The target, a bacterial Ig domain-containing protein from Pseudomonas: MTKENEPTQALPPQIQAPAANTTVPSPVTISGLVPLEGATVTVEDSTGKLGVAVAIGHNWSLTVVMTPGAHHISAYVSFPVVSGSTERKFVVK

The starting antibody Fv, with its heavy and light variable domains: VH: EVQLVESGGGLVQPGGSLRLSCAASGFTFSYYAMNWVRQAPGKGLEWVSYINPDGSATYYADSVKGRFTISRDNAKNSLYLQMNSLRAEDTAVYYCAREGVVVKGTQAGNAFDYWGQGTLVTVSS VL: DIVMTQSPLSLPVTPGEPASISCRSSQSLLASNGANVLDWYLQKPGQSPQLLIYLASNRASGVPDRFSGSGSGTDFTLKISRVEAEDVGVYYCMQSWGKTTFGQGTRLEIK

This is the structural model for those sequences.
């Protein structure tokens, strides 16, 4: 079992849904994993903040109404530490 | 002892430029999103601009978009607002505000938990 | 943009009496996690704004328990159970979905 490290920079979240380059309906559930248990994940796009999720264990989820069209989101751990961003592209119908 | 200190305000003619600074201390500056909020004399608060912790995302009120640029230097613990093409309606006290994540149980959001003292910008002929 | 509308805009109160301030948003502020992402700020005369209430109903550190927030979705209320002289100032509600917007402010005065 690999020990989870506490690096000088926090590890970024993984985005598991929506799957890359797929088409999904609104409201969109954006979800994934975070290495640091119970951390918050902030999700943004070109229009501003979409929301902040508190991970339950390693799992985080955010459901947001989004307009039809192509979307490019980014997610990062925002509390108690800050990470680099992970990005995802998908289409909303 | 979180501290935010704005500077760079002053009197400027319409069409002119100013650069505001906000010096941060007492916290890890690079962990926080930052905002500029302004208040015209005798008026309410108006949000101006946002920058995320690493500076990779910025947002602007429609009234300033294209004229104002928010930036940060995390090595210097400093937030900036470059203001170009200034108009009389930009006359206000400008505050920098720290945006913290707020959590209650499984609920999260954001709040402006610390504000500077403000710096006055006057745009007048 | 989400429009925040406060009522009343001017609120004279007798010391020791309750006060109530309304804030209505043009769109729901209820997040998928059940949070109402709505904050209240107080700006005392000559001072910078200070955080009073976060997530609609939670008092910030050091805020007296005579202040309470309530509401959900589009309708929110700040109450002061017994107004004191130090409560004078302008109260603002704020939302931060997408782009941040403030209410117009409610000026509370002692009469």
């Amino acid at each position: 079992m690999t020990k989870e490290n506490e690096p000088t920079q926090a590890l970024p979240p993984q985005i598991q849904a929506p799957a890359a380059n797929t088409t999904v309906p609104s409201p969109v559930t954006i979800s994934g994993l975070v290495p640091l248990e119970g951390a918050t994940v902030t999700v943004e796009d070109s229009t501003g903040k979409l929301g902040v999720a508190v991970a339950i264990g390693h799992n985080w989820s955010l459901t947001v109404v989004m307009t039809p069209g192509a979307h490019h989101i980014s997610a990062y751990v925002s509390f108690p530490v800050v990470s680099g961003s992970t990005e995802r592209k998908f289409v909303v119908k | 002892e979180v501290q935010l200190v704005e500077s760079g305000g002053g009197l400027v003619q319409p069409g002119g430029s100013l650069r505001l600074s906000c010096a941060a201390s007492g916290f890890t500056f690079s962990y926080y999103a930052m905002n500029w909020v302004r208040q015209a004399p005798g008026k309410g608060l108006e949000w101006v601009s946002y920058i995320n912790p690493d500076g990779s995302a910025t947002y602007y009120a429609d009234s300033v978009k294209g004229r104002f640029t928010i930036s940060r230097d995390n090595a210097k613990n400093s937030l900036y607002l470059q203001m170009n093409s200034l108009r009389a309606e930009d006359t206000a006290v400008y505050y920098c505000a720290r945006e913290g994540v707020v959590v209650k149980g499984t609920q999260a959001g954001n709040a402006f938990d610390y504000w500077g003292q403000g710096t006055l910008v006057t745009v007048s002929s | 943009d989400i429009v925040m509308t406060q009522s009343p805009l001017s609120l004279p109160v007798t010391p020791g009496e309750p006060a109530s301030i309304s804030c209505r948003s043009s769109q729901s502020l209820l997040a998928s996690n059940g949070a109402n992402v709505l904050d209240w700020y107080l700006q005392k005369p000559g001072q910078s704004p200070q955080l009073l209430i976060y997530l609609a109903s939670n008092r910030a550190s050091g805020v007296p328990d005579r202040f309470s927030g309530s509401g959900s979705g589009t309708d929110f209320t700040l109450k002061i159970s017994r107004v004191e002289a130090e409560d004078v100032g302008v109260y603002y509600c704020m939302q931060s979905w997408g782009k941040t917007t403030f209410g117009q402010g409610t000026r509370l005065e002692i009469k």

Residues are numbered sequentially along each chain, not by an antibody convention, and the antibody's are marked heavy or light. The structures and binding effects described here were computed and would need confirming by experiment.

The site covered several target strands and adjoining loops, with two charged residues, E44 and K49. In the starting design, target E44 accepted hydrogen bonds from heavy Y50 and N52. Target K49 formed a salt bridge with heavy E99, a hydrogen bond with heavy N110 and a backbone-to-backbone hydrogen bond with light G98. Nonpolar contacts involved target L50, V52, Y76, F79, V81 and V82.

## Trial 1: heavy Y31D

Heavy Y31D, in CDR-H1, was expected to hurt binding greatly compared with the starting design. The tyrosine had rested against target V81 and V82, whereas the variant could not be placed reliably on the target. A short, charged aspartate was probably a poor partner for two valines.

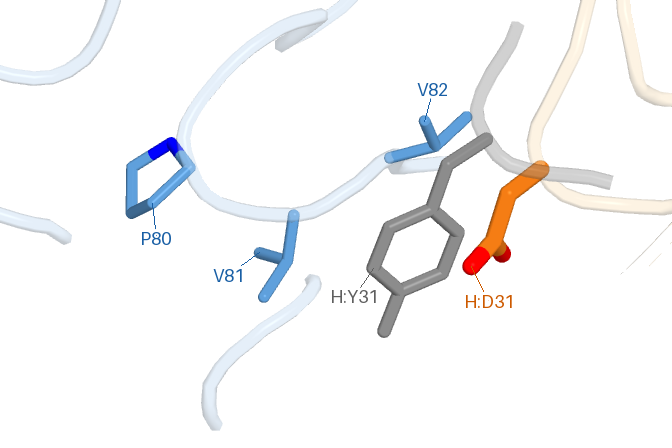
Heavy Y31D beside target P80, V81 and V82, with the old side chain gray, the new one orange and target residues blue. In every panel, a dashed line is a polar contact in that particular model; the text goes by what most predictions agree on, which may be fewer bonds.

## Trial 2: light K99S

With light K99S, in CDR-L3, predicted binding was sharply reduced, and the starting design remained the running best. The lysine had only grazed target T47, and the serine variant had no dependable binding geometry. So faint a contact did not explain the loss.

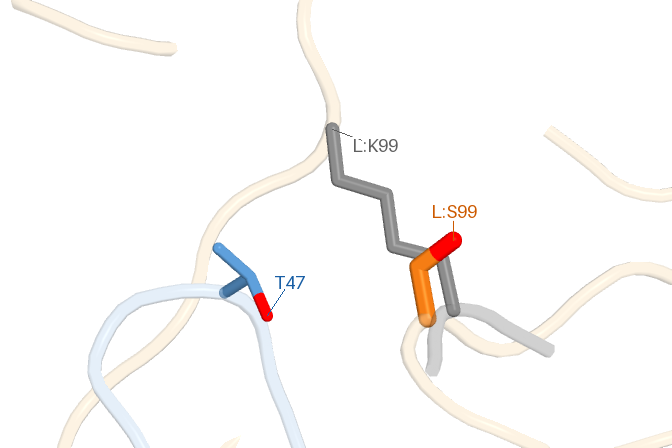
Light K99S beside target T47.

## Trial 3: heavy N52R

Heavy N52R, in CDR-H2, was expected to enhance affinity greatly and was carried forward. Asparagine had made a hydrogen bond to target E44. Arginine formed a salt bridge there, hydrogen-bonded to target S74 and lay against Y76, suggesting that both its charge and its reach suited the site. Heavy Y50 and Y59 also gained contacts with target E44, while heavy Y31 lost its contact with target V81.

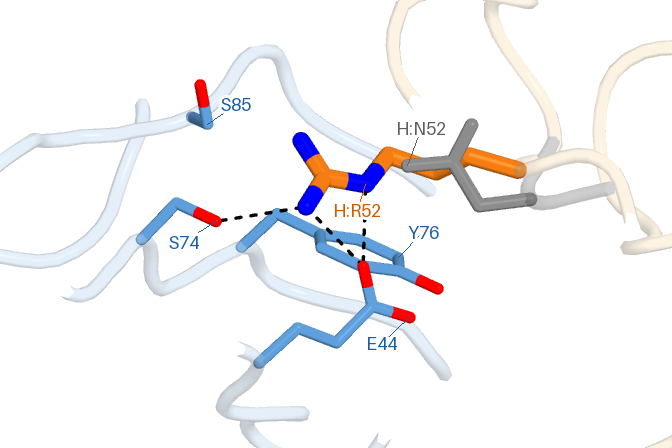
Heavy N52R with target E44, S74, Y76 and S85.

## Trial 4: heavy G105I

Predicted binding fell far below the running best with heavy G105I, in CDR-H3. Glycine had just brushed target V54, and the variant's position on the target was uncertain. The loop may have needed glycine's flexibility or small size, though the contacts could not establish this.

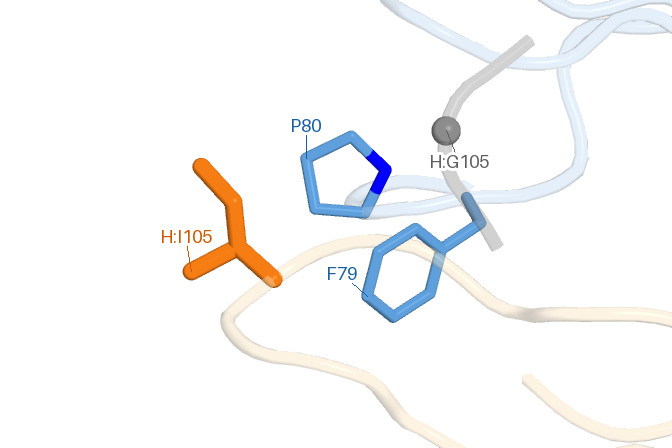
Heavy G105I laid onto the earlier design's pose, near target F79 and P80.

## Trial 5: light A31Q

Light A31Q, in CDR-L1, improved predicted binding and joined heavy N52R in the running best. Alanine had made no consistent contact, while glutamine lightly touched target L50, G51, V52 and L62. The longer side chain plausibly extended the interface across a gap that alanine could not span.

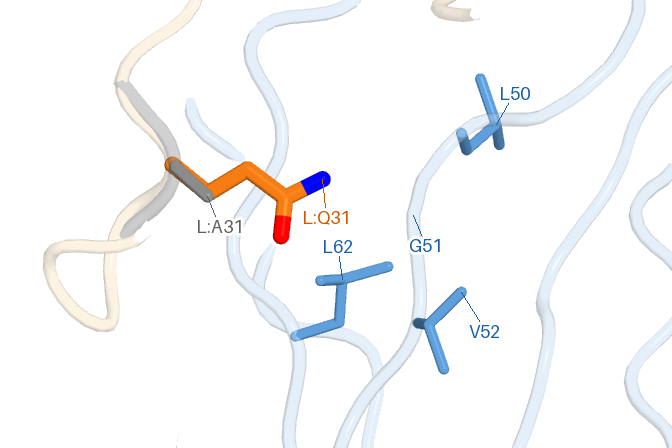
Light A31Q with target L50, G51, V52 and L62.

## Trial 6: light S32T

Light S32T left predicted binding essentially unchanged and was not kept. This CDR-L1 serine had sat against target T63 and hydrogen-bonded to its backbone. Threonine retained the packing without the hydrogen bond, so either that bond contributed little or the added methyl group made up for it.

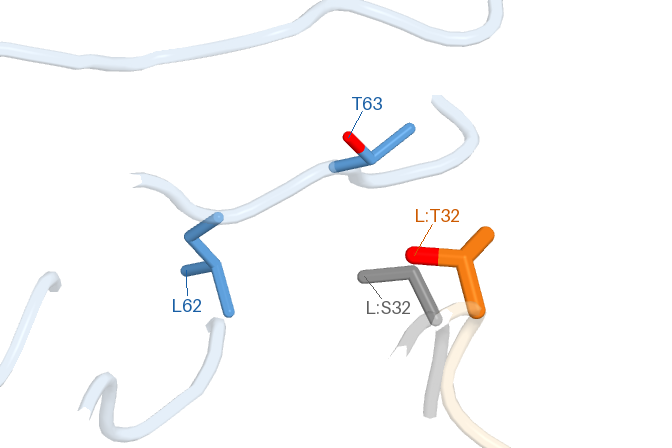
Light S32T beside target L62 and T63.

## Trial 7: heavy T106I

The CDR-H3 substitution heavy T106I was expected to reduce affinity severely. Threonine had made only glancing contact with target V54, and no trustworthy arrangement emerged for the variant. Exchanging a hydroxyl for nonpolar bulk may have disturbed the loop, but the contacts left the cause open.

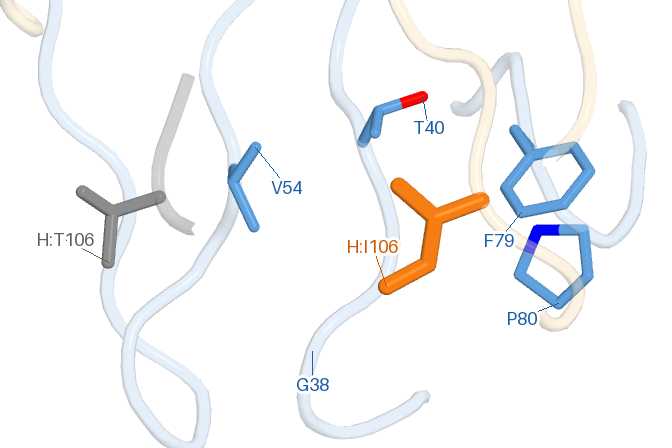
Heavy T106I overlaid on the earlier design's pose, with target G38, T40, V54, F79 and P80.

## Trial 8: heavy R52A

Heavy R52A was expected to hurt binding badly. It removed the side chain that had paired with target E44, hydrogen-bonded to S74 and leaned on Y76, and the complex could no longer be modelled with confidence. Alanine's lone methyl group presumably replaced none of these interactions.

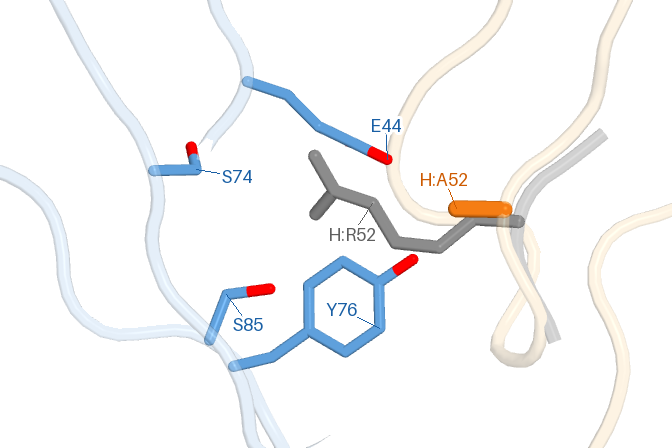
Heavy R52A with target E44, S74, Y76 and S85.

## Trial 9: heavy R52H

With heavy R52H, predicted binding was again greatly reduced, so arginine stayed. The variant had no reliable placement to compare with arginine's contacts at target E44, S74 and Y76. Histidine can form hydrogen bonds but is shorter and mostly uncharged at neutral pH. Together with asparagine and alanine, it pointed to a preference for length and positive charge.

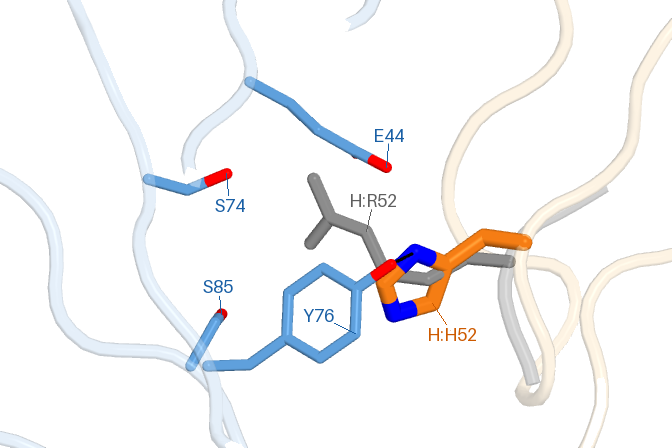
Heavy R52H with target E44, S74, Y76 and S85.

## Trial 10: heavy Y59N

Heavy Y59N, in CDR-H2, made little difference to predicted binding and was not adopted. Tyrosine had hydrogen-bonded to target E44 and the D45 backbone while lying along E44, S46, T47 and G48. Asparagine bonded only to the target T47 backbone, and heavy Y50 lost a hydrogen bond to target Y76. The new bond may have compensated in part, but extensive contacts evidently did not make a residue indispensable.

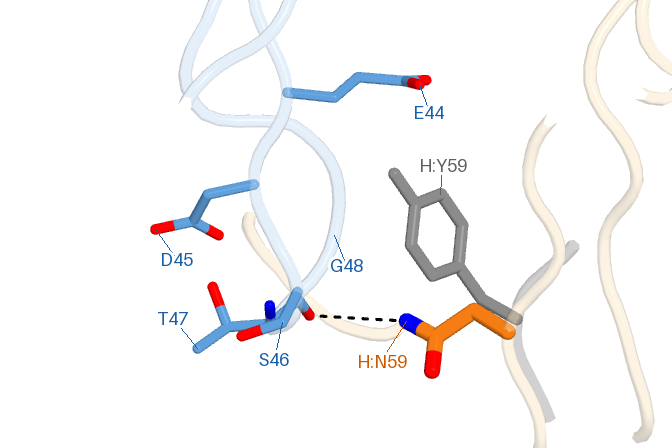
Heavy Y59N along target E44, D45, S46, T47 and G48.

## Trial 11: heavy V103N

Heavy V103N, in CDR-H3, was expected to reduce affinity. Valine had skimmed target T40, V54 and F79, and asparagine kept only the faint contact with F79. A polar amide probably suited this largely nonpolar patch less well.

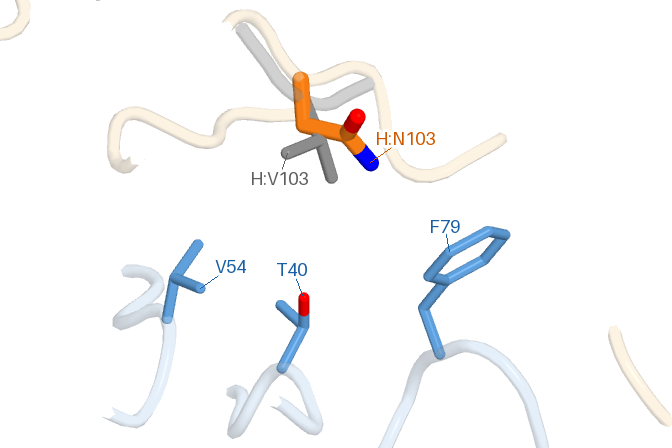
Heavy V103N near target T40, V54 and F79.

## Trial 12: heavy P53L

Predicted binding dropped steeply with heavy P53L, in CDR-H2. Leucine met target Y76 and V82 just as proline had. Elsewhere, heavy Y50 lost its hydrogen bond to target Y76, and heavy Y59 and V101 lost packing against target E44 and S78, respectively, although heavy E99 gained packing against target K49. These scattered shifts suggested that proline's rigid ring helped position the surrounding interface.

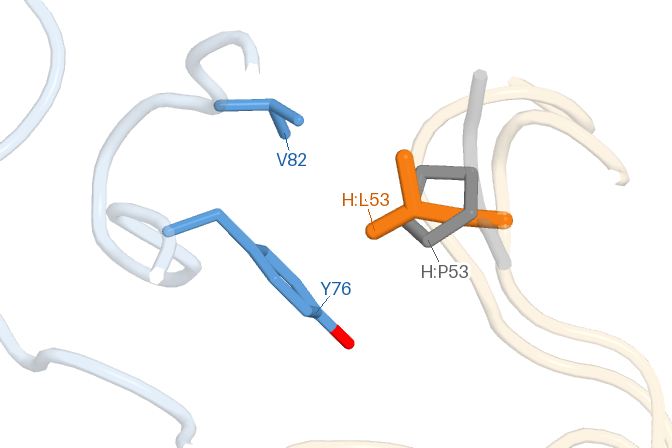
Heavy P53L beside target Y76 and V82.

## Trial 13: heavy N110Y

Heavy N110Y, in CDR-H3, was expected to hurt binding greatly. In the running best, asparagine rested against target K49. Tyrosine kept that contact, reached target V52 and hydrogen-bonded to T42. These gains did not account for the outcome, though the large ring may have been hard to accommodate beside the lysine.

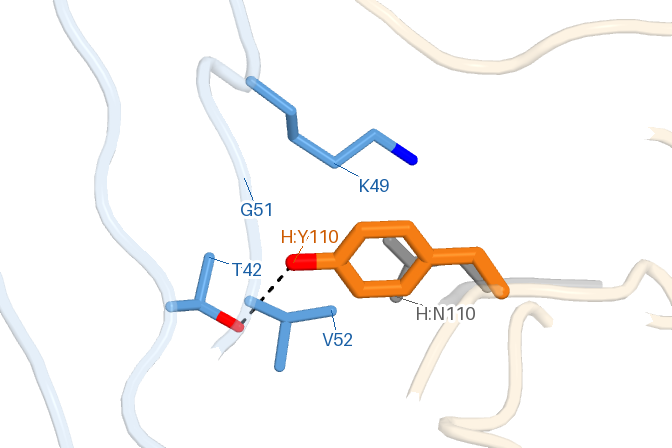
Heavy N110Y with target T42, K49, G51 and V52.

## Trial 14: heavy V101W

Heavy V101W brought a large reduction in predicted binding. This CDR-H3 valine had nestled against target T40, S78 and F79, and the variant found no convincing fit. Tryptophan is also hydrophobic, but was probably too large for the space.

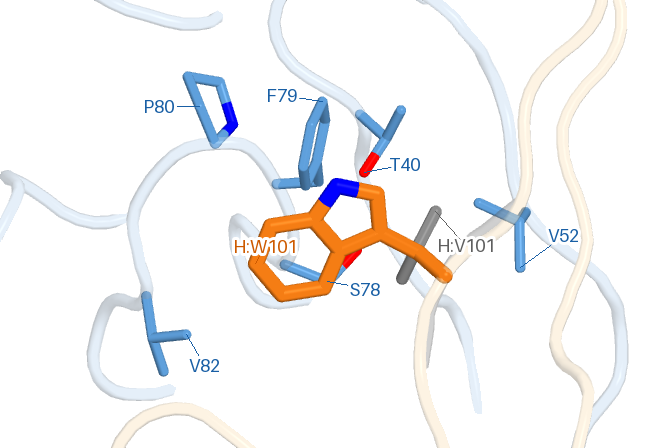
Heavy V101W placed on the earlier design's pose, with target T40, V52, S78, F79, P80 and V82.

## Trial 15: light V37A

Predicted binding was about the same with light V37A, in CDR-L1, and valine was retained. Neither side chain made lasting contact with the target, consistent with a position that contributed little directly.

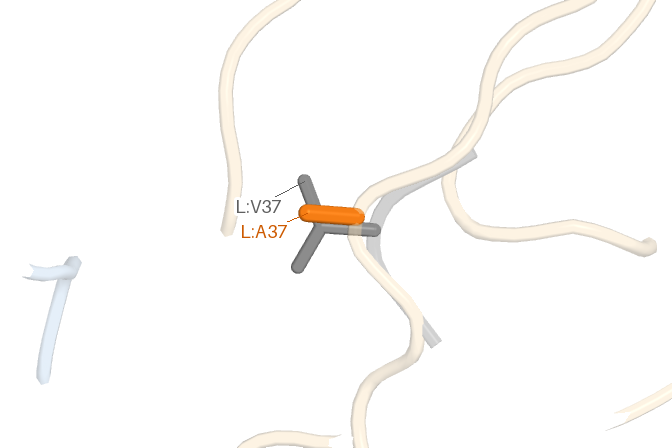
Light V37A, with no target residue close enough to be drawn.

## Trial 16: heavy Q107N

Heavy Q107N, in CDR-H3, was expected to reduce affinity sharply. Shortening the side chain by one methylene removed a marginal contact with target V54, while heavy Y31 regained contact with target V81. These small changes offered no clear explanation for so large an effect.

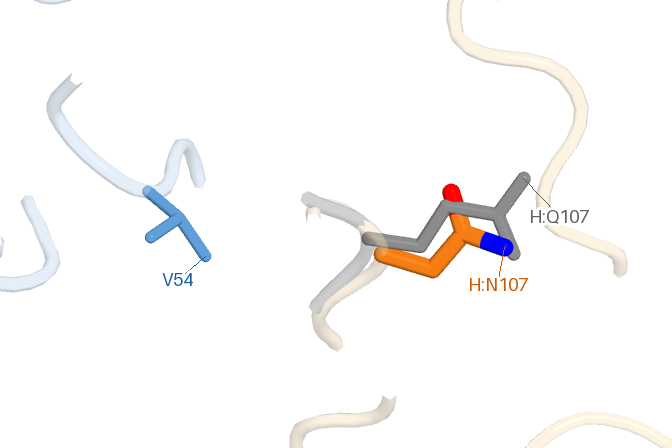
Heavy Q107N near target V54.

## Trial 17: heavy V103Q

Heavy V103Q reduced predicted binding. Glutamine pressed more firmly on target V54 but lost valine's slight contacts with T40 and F79. Since amides of both lengths fell short, this position appeared to prefer a compact, nonpolar side chain.

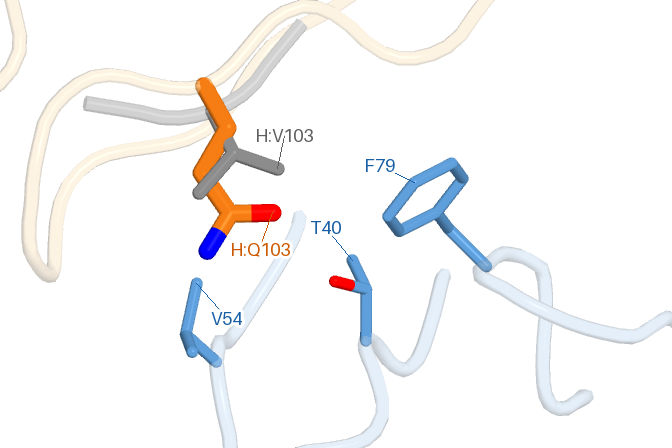
Heavy V103Q near target T40, V54 and F79.

## Trial 18: heavy A33I

Heavy A33I, in CDR-H1, was expected to help binding and entered the running best. Alanine had made no persistent contact, whereas isoleucine lay against target K49, probably using the hydrocarbon part of the lysine. Heavy Y31 regained target V81, and heavy R52 added a hydrogen bond to target S85. Heavy Y50 exchanged its hydrogen bond to target Y76 for one to the K49 backbone.

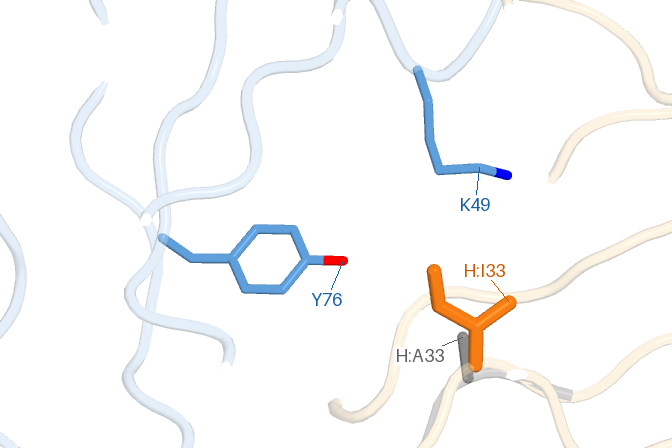
Heavy A33I beside target K49 and Y76.

## The overall best design

The best variant combined heavy N52R, heavy A33I and light A31Q. Its predicted binding was greatly improved over the starting design, and its interface was modelled with confidence.

Its sequence: VH: EVQLVESGGGLVQPGGSLRLSCAASGFTFSYYIMNWVRQAPGKGLEWVSYIRPDGSATYYADSVKGRFTISRDNAKNSLYLQMNSLRAEDTAVYYCAREGVVVKGTQAGNAFDYWGQGTLVTVSS VL: DIVMTQSPLSLPVTPGEPASISCRSSQSLLQSNGANVLDWYLQKPGQSPQLLIYLASNRASGVPDRFSGSGSGTDFTLKISRVEAEDVGVYYCMQSWGKTTFGQGTRLEIK

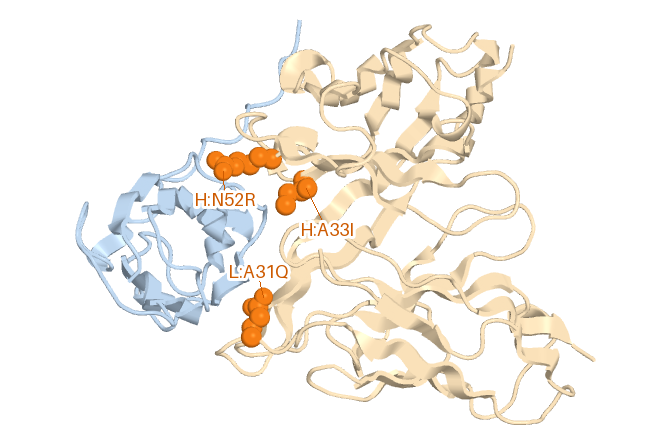
The whole final complex, with the target pale blue, the antibody pale orange and the side chains of heavy A33I, heavy N52R and light A31Q as orange spheres.

## What this target wanted from a binder

The predictions favored engaging both target E44 and K49. At E44, the clearest preference was for long, positively charged heavy R52, accompanied by heavy Y50. At K49, nonpolar bulk from heavy I33 complemented the heavy E99 salt bridge and the light G98 backbone bond. Heavy Y50, heavy E99 and light G98 were never varied, so their importance was inferred from contacts alone.

Across target Y76, F79, V81 and V82, the predictions favored aromatic heavy Y31, rigid heavy P53 and compact, nonpolar heavy V101 and V103. Near target L50 and L62, they preferred the reach of light Q31. Light S32, light V37 and heavy Y59 each tolerated the one alternative tried.

The changes to avoid, by these predictions, were shortening heavy R52, putting acidic or amide groups against the nonpolar patches at heavy Y31 and V103, respectively, and adding bulk at heavy P53, V101 or N110. Heavy G105, T106 and Q107 and light K99 were also best left alone, since the substitutions tried there carried large predicted costs despite little contact with the target.